# Swapping side chains on a minibinder for a Marivirga DUF4377 protein

The target is a DUF4377 domain-containing protein from Marivirga.

Target sequence: MKNKFFLFIAFALLLSCTEDEVYTDSELVAQKIQSVIDQENVTHVLIARLNSNNSWFTVDSSTDFEIDGIFIRINDNVPSSYNLDKLFEYEIRRNFDDTLIELVLYFSI

Starting minibinder: SMSLEEARRELRSIVPRGKDYLIDLLEKQNTPEARELIRKVRNAGIDEFLDVISEIIDFYVNLVENLGFSHLAFVVIALRNLYGIVAKAIEAAQ

Modelled complex:
């Protein structure tokens, strides 16, 4: 999945004295979120935002989502993409028999 | 098809597991009302359990619909799913 790409990036780093990071911080967050989706068998994603001081509300939610670069795309009635660089926190919620697994992504802006 | 005795054993397994699920869920809501619901869950017999689940659904519906905690809508879905599982188990055990 990422192994062949890692090998290429690692080789490129060996050729530079003032090299860039293999992955940016935002890319590492996106990779972590993809890993959580896969490991937890996430079936639902919810995007929450802080609308006023200390109040979380749902911006978007779907069972049809994908990670694309540093963004997560949510395919509800109108597809939207959210920049994971702005991610504040995440949470996993489960129903009783683990057939519904929701990943809640909290964005502070 | 499950025998009546098997259905009764299944119900006796589901109720404690359902209680654990409900208590774990409610513990996240540090309020006096949530603590009272936890007490009701612990004390509920089989004949009271659906009513207690309904009270917990009402509690979370109020949080979502009236108090603006729309990010908890999945919890309402999950609780209605549990209600259905328990209701079917009770029907099968009669």
């Amino acid at each position: 999945m990422k192994n062949k790409f890692f090998l290429f990036i690692a080789f490129a780093l060996l050729l530079s004295c003032t090299e860039d990071e293999v992955y940016t911080d935002s890319e590492l967050v996106a990779q972590k979120i993809q890993s959580v989706i896969d490991q937890e068998n996430v079936t639902h994603v919810l995007i929450a935002r802080l609308n006023s001081n200390n109040s979380w509300f749902t911006v978007d939610s779907s069972t049809d989502f994908e990670i694309d670069g540093i963004f997560i795309r949510i395919n509800d009635n109108v597809p939207s993409s959210y920049n994971l660089d702005k991610l504040f926190e995440y949470e996993i919620r489960r129903n009783f028999d683990d057939t519904l697994i929701e990943l809640v992504l909290y964005f502070s802006i | 098809s499950m025998s009546l005795e098997e259905a009764r054993r299944e119900l006796r397994s589901i109720v404690p597991r359902g209680k654990d699920y409900l208590i774990d869920l409610l513990e996240k809501q540090n309020t006096p009302e949530a603590r009272e619901l936890i007490r009701k869950v612990r004390n509920a017999g089989i004949d009271e359990f659906l009513d207690v689940i309904s009270e917990i659904i009402d509690f979370y519906v109020n949080l979502v619909e009236n108090l603006g905690f729309s990010h908890l809508a999945f919890v309402v879905i999950a609780l209605r799913n549990l209600y259905g599982i328990v209701a079917k188990a009770i029907e099968a055990a009669q």

Nothing here was measured: every structure and outcome is a computer prediction.

## L72->E and F74->V

In binder helix 4, F74 rests against target R93, R94, L100 and E102, while L72 grazes R93. Predicted engagement falls sharply from that of the starting design, our first baseline. No reliable pose emerges, perhaps because valine cannot fill the ring's space.

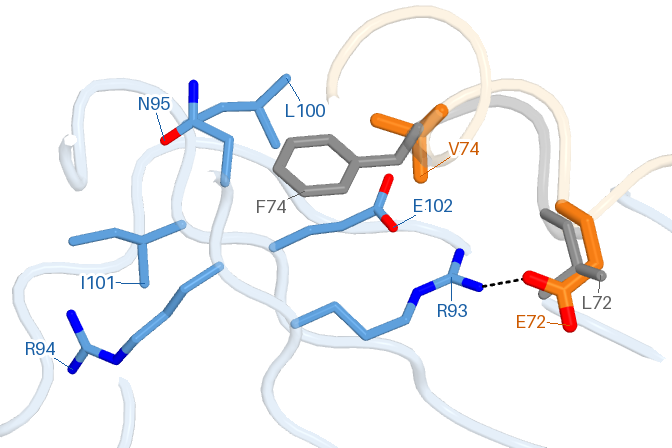
F74->V and L72->E near target R93, R94, L100 and E102, with old side chains gray, new ones orange and target residues blue. Here and below, any dashes link polar atoms that lie close in one sampled model; the text goes by what most predictions agree on, which may be fewer bonds.

## Y21->M and N81->T

Y21, in binder helix 1, hydrogen-bonds to the target's R94 backbone and lies against N95 and F96. N81, in helix 4, bonds to target N95. This variant is predicted to bind far more weakly than the baseline. It cannot be placed with confidence, and losing either residue's contacts could be responsible.

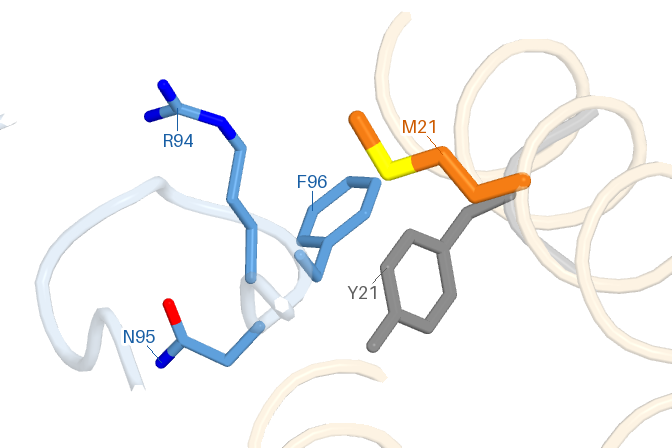
Y21->M overlaid on the baseline pose, with target R94, N95 and F96.

## G18->Q, S70->G, F74->Y and I85->N

Binder G18 and I85 border target F96, S70 hydrogen-bonds to target T58, and F74 covers the patch around target R93. The prediction classes this set as strongly affinity-reducing. With no trustworthy pose, the four effects cannot be separated.

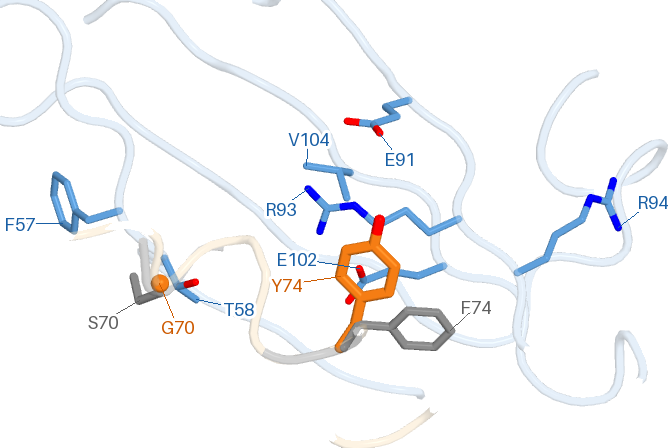
F74->Y and S70->G overlaid on the baseline pose, near target T58, R93 and E102.

## L72->I, F74->Y, V75->A and I77->L

Around binder F74, L72 and V75 brush target R93, and I77 brushes target L100. Modelled engagement stays about the same, so the baseline stands. Y74 keeps most of the ring's packing and bonds to the target backbone at N95 and L100. Contacts lost by binder Y21, S70 and H71 may offset that gain.

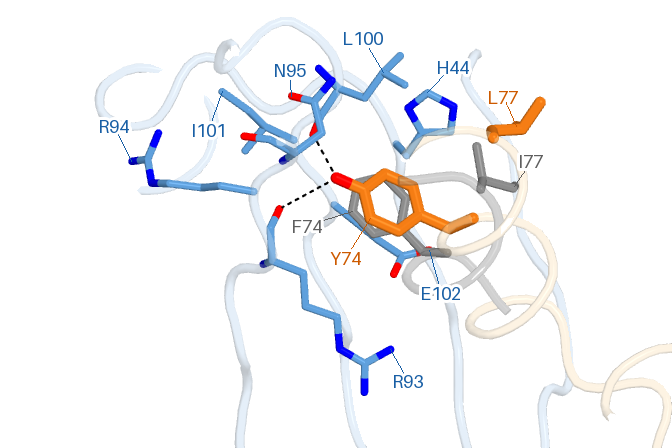
F74->Y and I77->L with target H44, R93, N95 and L100.

## Y21->A and L72->Y

Binder Y21 lies along target R94 to F96, while L72 only skims R93. The variant is expected to be a much weaker binder. No clear pose forms, plausibly because alanine offers neither tyrosine's ring nor its hydrogen bond.

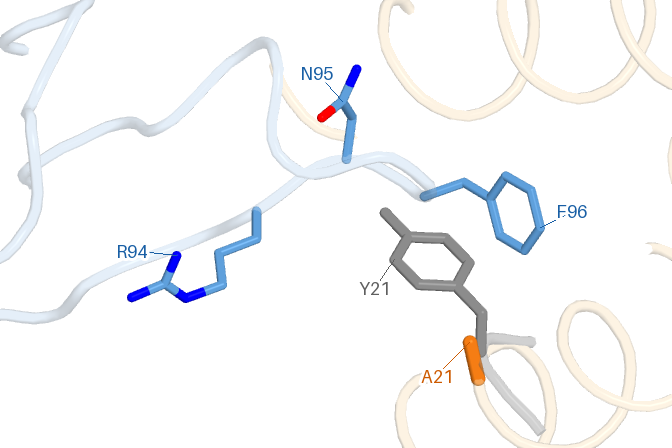
Y21->A overlaid on the baseline pose, with target R94, N95 and F96.

## R17->Q and L72->E

Binder R17 leans on target F96, and L72 sits at the edge of target R93. The pair is computed to be roughly affinity-neutral and is not kept. Q17 still meets F96, and E72 forms a salt bridge with R93. Tolerance of E72 here points to F74->V as the first variant's likelier problem.

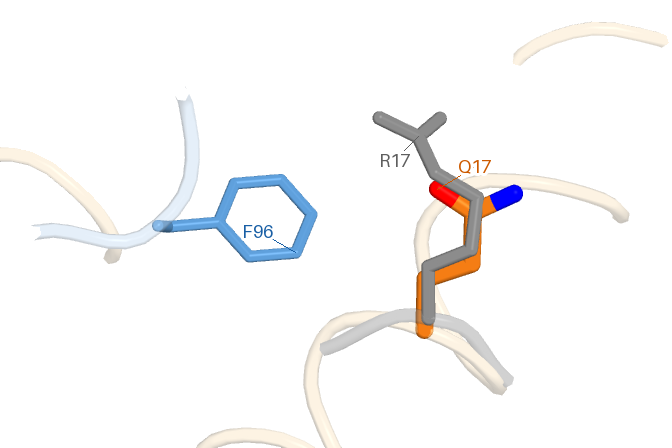
R17->Q beside target F96.

## R17->M and Y21->L

Both binder residues touch target F96, and Y21 also bonds to the R94 backbone. Predicted engagement drops steeply, leaving no dependable pose. Every variant lacking a ring at position 21 has fared this way, suggesting that a merely greasy side chain is not enough.

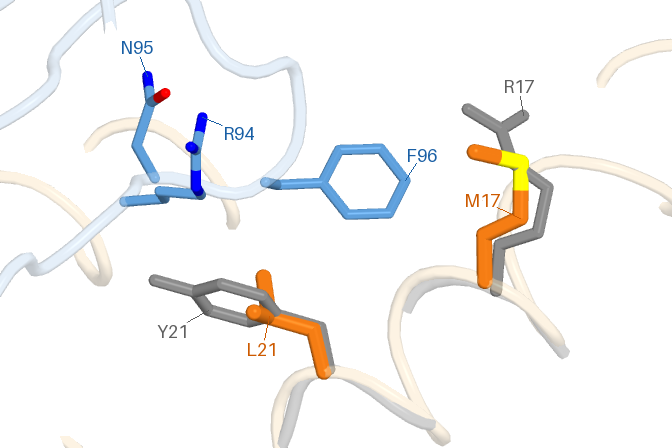
Y21->L and R17->M overlaid on the baseline pose, with target R94, N95 and F96.

## F74->S and I77->L

Binder F74 spans target R93, R94, L100 and E102, while I77 just reaches L100. This variant is modelled as a far weaker binder, with no settled pose. L77 was tolerated earlier, so shrinking the ring to a small polar serine is the probable cause.

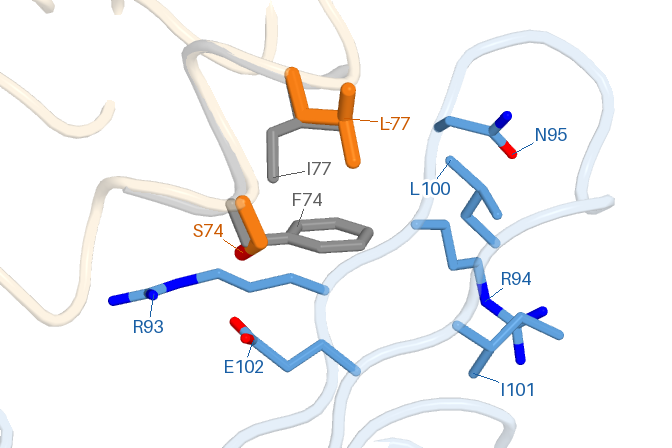
F74->S and I77->L overlaid on the baseline pose, near target R93, L100 and E102.

## L25->Y and N81->Q

L25, in binder helix 1, has no lasting target contact, and N81 bonds to target N95. The prediction is affinity-enhancing, and this becomes the baseline.

Y25 lies against target R93 and hydrogen-bonds to the R94 backbone. Q81, one carbon longer than asparagine, keeps the N95 bond and adds others to target D97 and the F96 backbone. Binder Y21, F69 and H71 also gain contacts. Extra reach probably helps, though neither swap is tested alone.

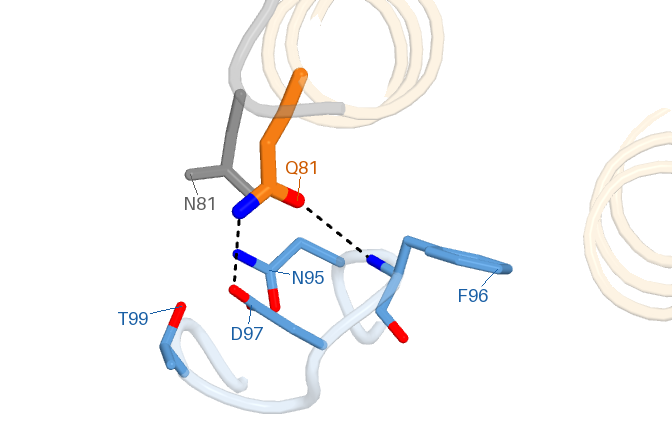
N81->Q with target N95, F96 and D97.

## G18->M and H71->M

Binder G18 grazes target F96. H71, in helix 4, nestles among target A48, W56, F57 and Y106 and bonds to the W56 backbone. Computed engagement weakens. M18 rests on F96 and M71 keeps the packing, but the W56 bond goes, as do backbone bonds from binder positions 70 and 71 to target T58. Packing may not make up for those polar links.

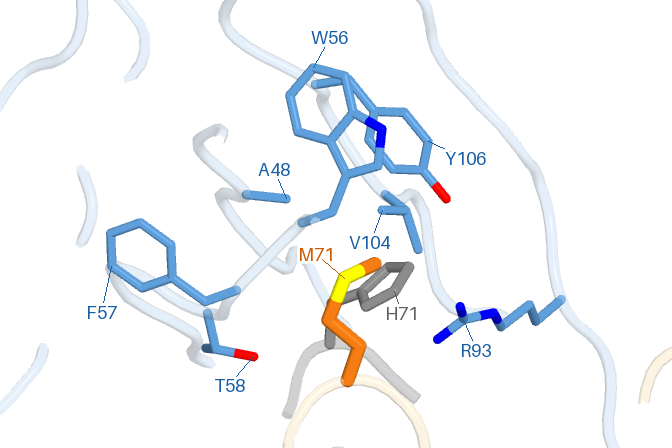
H71->M among target A48, W56, F57 and Y106.

## R17->Q, L67->I, L72->V and L82->F

Binder R17 and L82 flank target F96. Loop residue L67 skims target N53 and S55, and L72 skims R93. The variant is predicted to bind much more weakly. Q17 and F82 still touch F96, but binder Q81 loses its bond to that residue's backbone, and Y21 its packing on target R94. The bulkier F82 might crowd the site, though the contacts do not explain so large a drop.

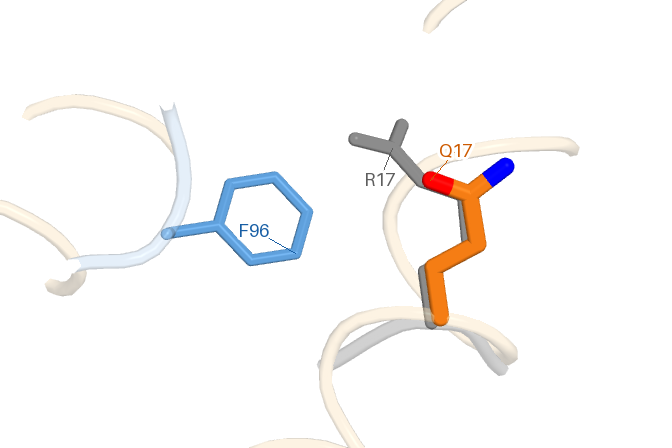
R17->Q next to target F96.

## I14->Y and Y25->Q

Binder I14 hardly reaches target F96, whereas Y25 holds target R93 and R94. These swaps are computed to be strongly affinity-reducing. Y14 gains packing on F96, but Q25 has no stable contact, and binder Y21 and Q81 lose their bonds to the F96 backbone. Y25 may therefore brace the contacts around it.

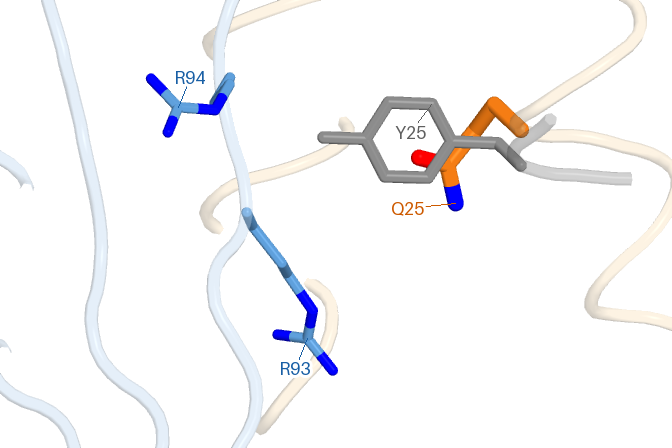
Y25->Q with target R93 and R94.

## Y25->L and F69->K

Binder Y25, which sits on target R93, reverts to leucine, and loop residue F69, which rests on target S55, becomes lysine. Predicted engagement declines. L25 loses its hold and K69 only brushes target W56. Several contacts that arrived with Y25 and Q81 also vanish, again suggesting a supporting role for tyrosine.

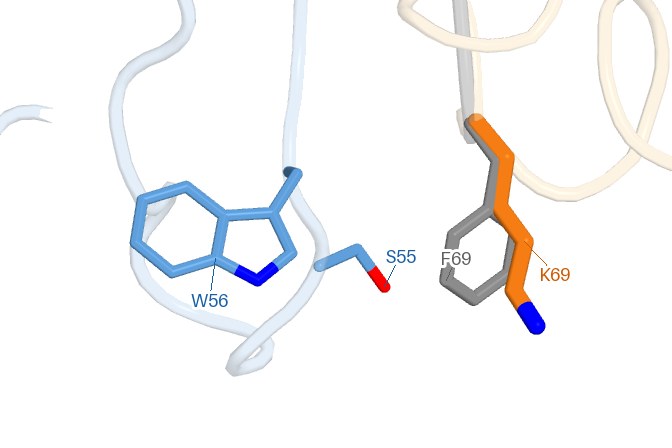
F69->K with target S55 and W56.

## K28->R and H71->F

K28, in binder helix 1, forms a salt bridge with target E91, while H71 both touches and bonds to target W56. The variant is expected to bind far more weakly, and its pose is uncertain. Arginine preserves the charge, so suspicion falls on phenylalanine, which, like methionine, lacks histidine's hydrogen-bonding nitrogens.

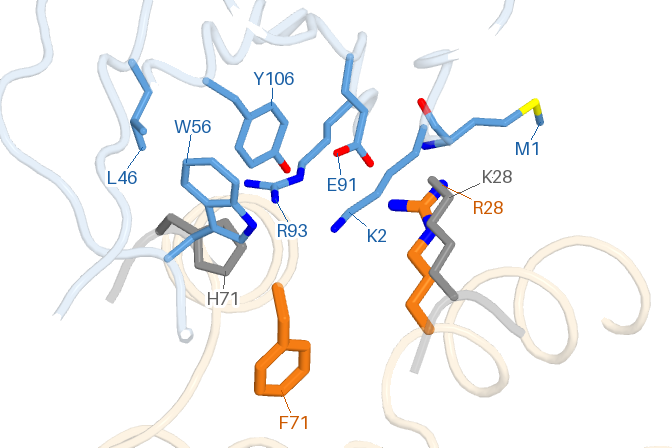
H71->F and K28->R overlaid on the baseline pose, near target W56, E91, R93 and Y106.

## Y25->H and F74->W

Both binder rings contact target R93 and R94. The modelled effect is a large loss of affinity. W74 keeps phenylalanine's partners and adds target N95, but H25 scarcely reaches R94, and binder Y21 loses its bond to the target's F96 backbone. Losing Y25 is a plausible cause, although tryptophan's bulk may contribute.

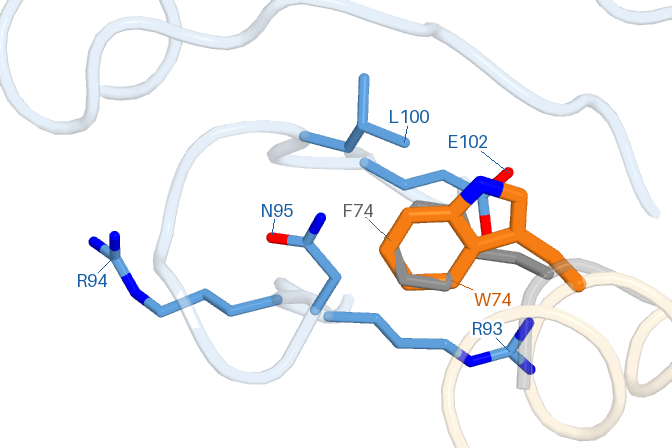
F74->W with target R93, R94, N95, L100 and E102.

## R9->E, G18->A, Y21->W and K28->R

Along binder helix 1, R9 makes no steady contact, G18 grazes target F96, Y21 lines target R94 to F96, and K28 pairs with target E91. Predicted engagement strengthens, and all four swaps join the baseline.

A18 now presses on F96, and W21 retains the R94 backbone bond and the packing on N95 and F96. R28 keeps the salt bridge and bonds to the target's I92 backbone, despite nearing the like-charged R93. E9 stays uninvolved, and binder Q81 loses some contacts. The helix may fit more snugly, but no single swap can take the credit.

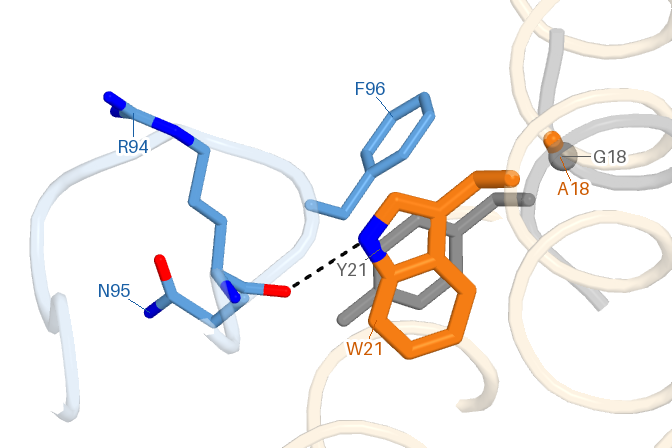
Y21->W and G18->A with target R94, N95 and F96.

## F69->E and L82->V

Binder F69 now lies against target S55 and W56, and L82 against target F96. This variant is a stronger predicted binder than the baseline, and both swaps are kept.

E69 hydrogen-bonds to S55 and the W56 backbone, while the smaller V82 still meets F96. Binder H71 trades its W56 backbone bond and F57 packing for a bond to target R93, and Q81 regains target D97. This strand may prefer a hydrogen-bond acceptor to a ring, though V82 could also help.

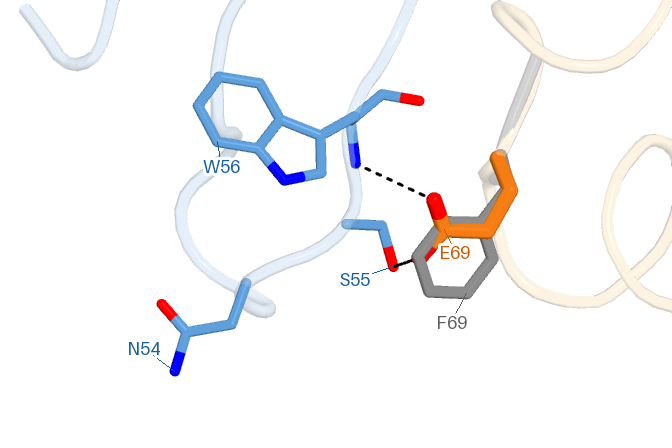
F69->E with target N54, S55 and W56.

## The resulting design

The last variant is the best overall, predicted to bind far better than the start and with a confidently modelled interface. It carries R9->E, G18->A, Y21->W, L25->Y, K28->R, F69->E, N81->Q and L82->V.

Final sequence: SMSLEEAREELRSIVPRAKDWLIDYLERQNTPEARELIRKVRNAGIDEFLDVISEIIDFYVNLVENLGESHLAFVVIALRQVYGIVAKAIEAAQ

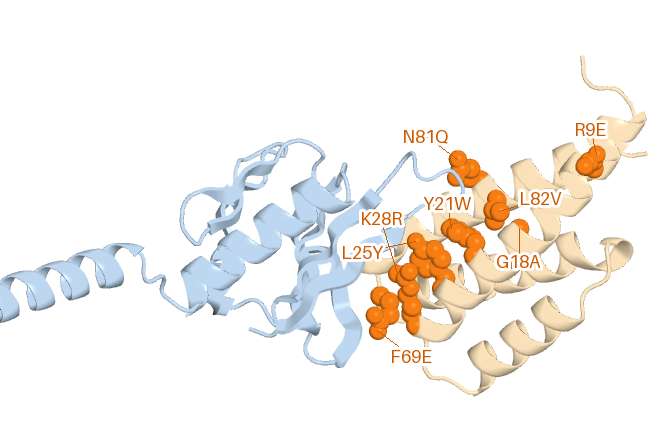
The final complex, with the target pale blue, the binder pale orange and changed side chains as orange spheres.

## What this target wants

The predictions favor aromatic rings along the target's R93 to F96 stretch, several of them also bonding to its backbone. On the binder, that means tryptophan or tyrosine at 21, tyrosine at 25, and phenylalanine at 74, where tyrosine can be tolerated. Binder R17, A18, V82 and I85 complete the packing around target F96.

Nearby, the predictions favor polar binder residues: glutamine at 81 for target N95 and D97, a positive charge at 28 for target E91, and E69, S70 and H71 along the target's S55 to T58 strand.

They disfavor removing the ring at binder position 21 or 74, replacing Y25, or making position 71 purely hydrophobic. Tryptophan at 74 and phenylalanine at 82 are also suspect. Because the swaps always came in groups, each of these preferences is an inference.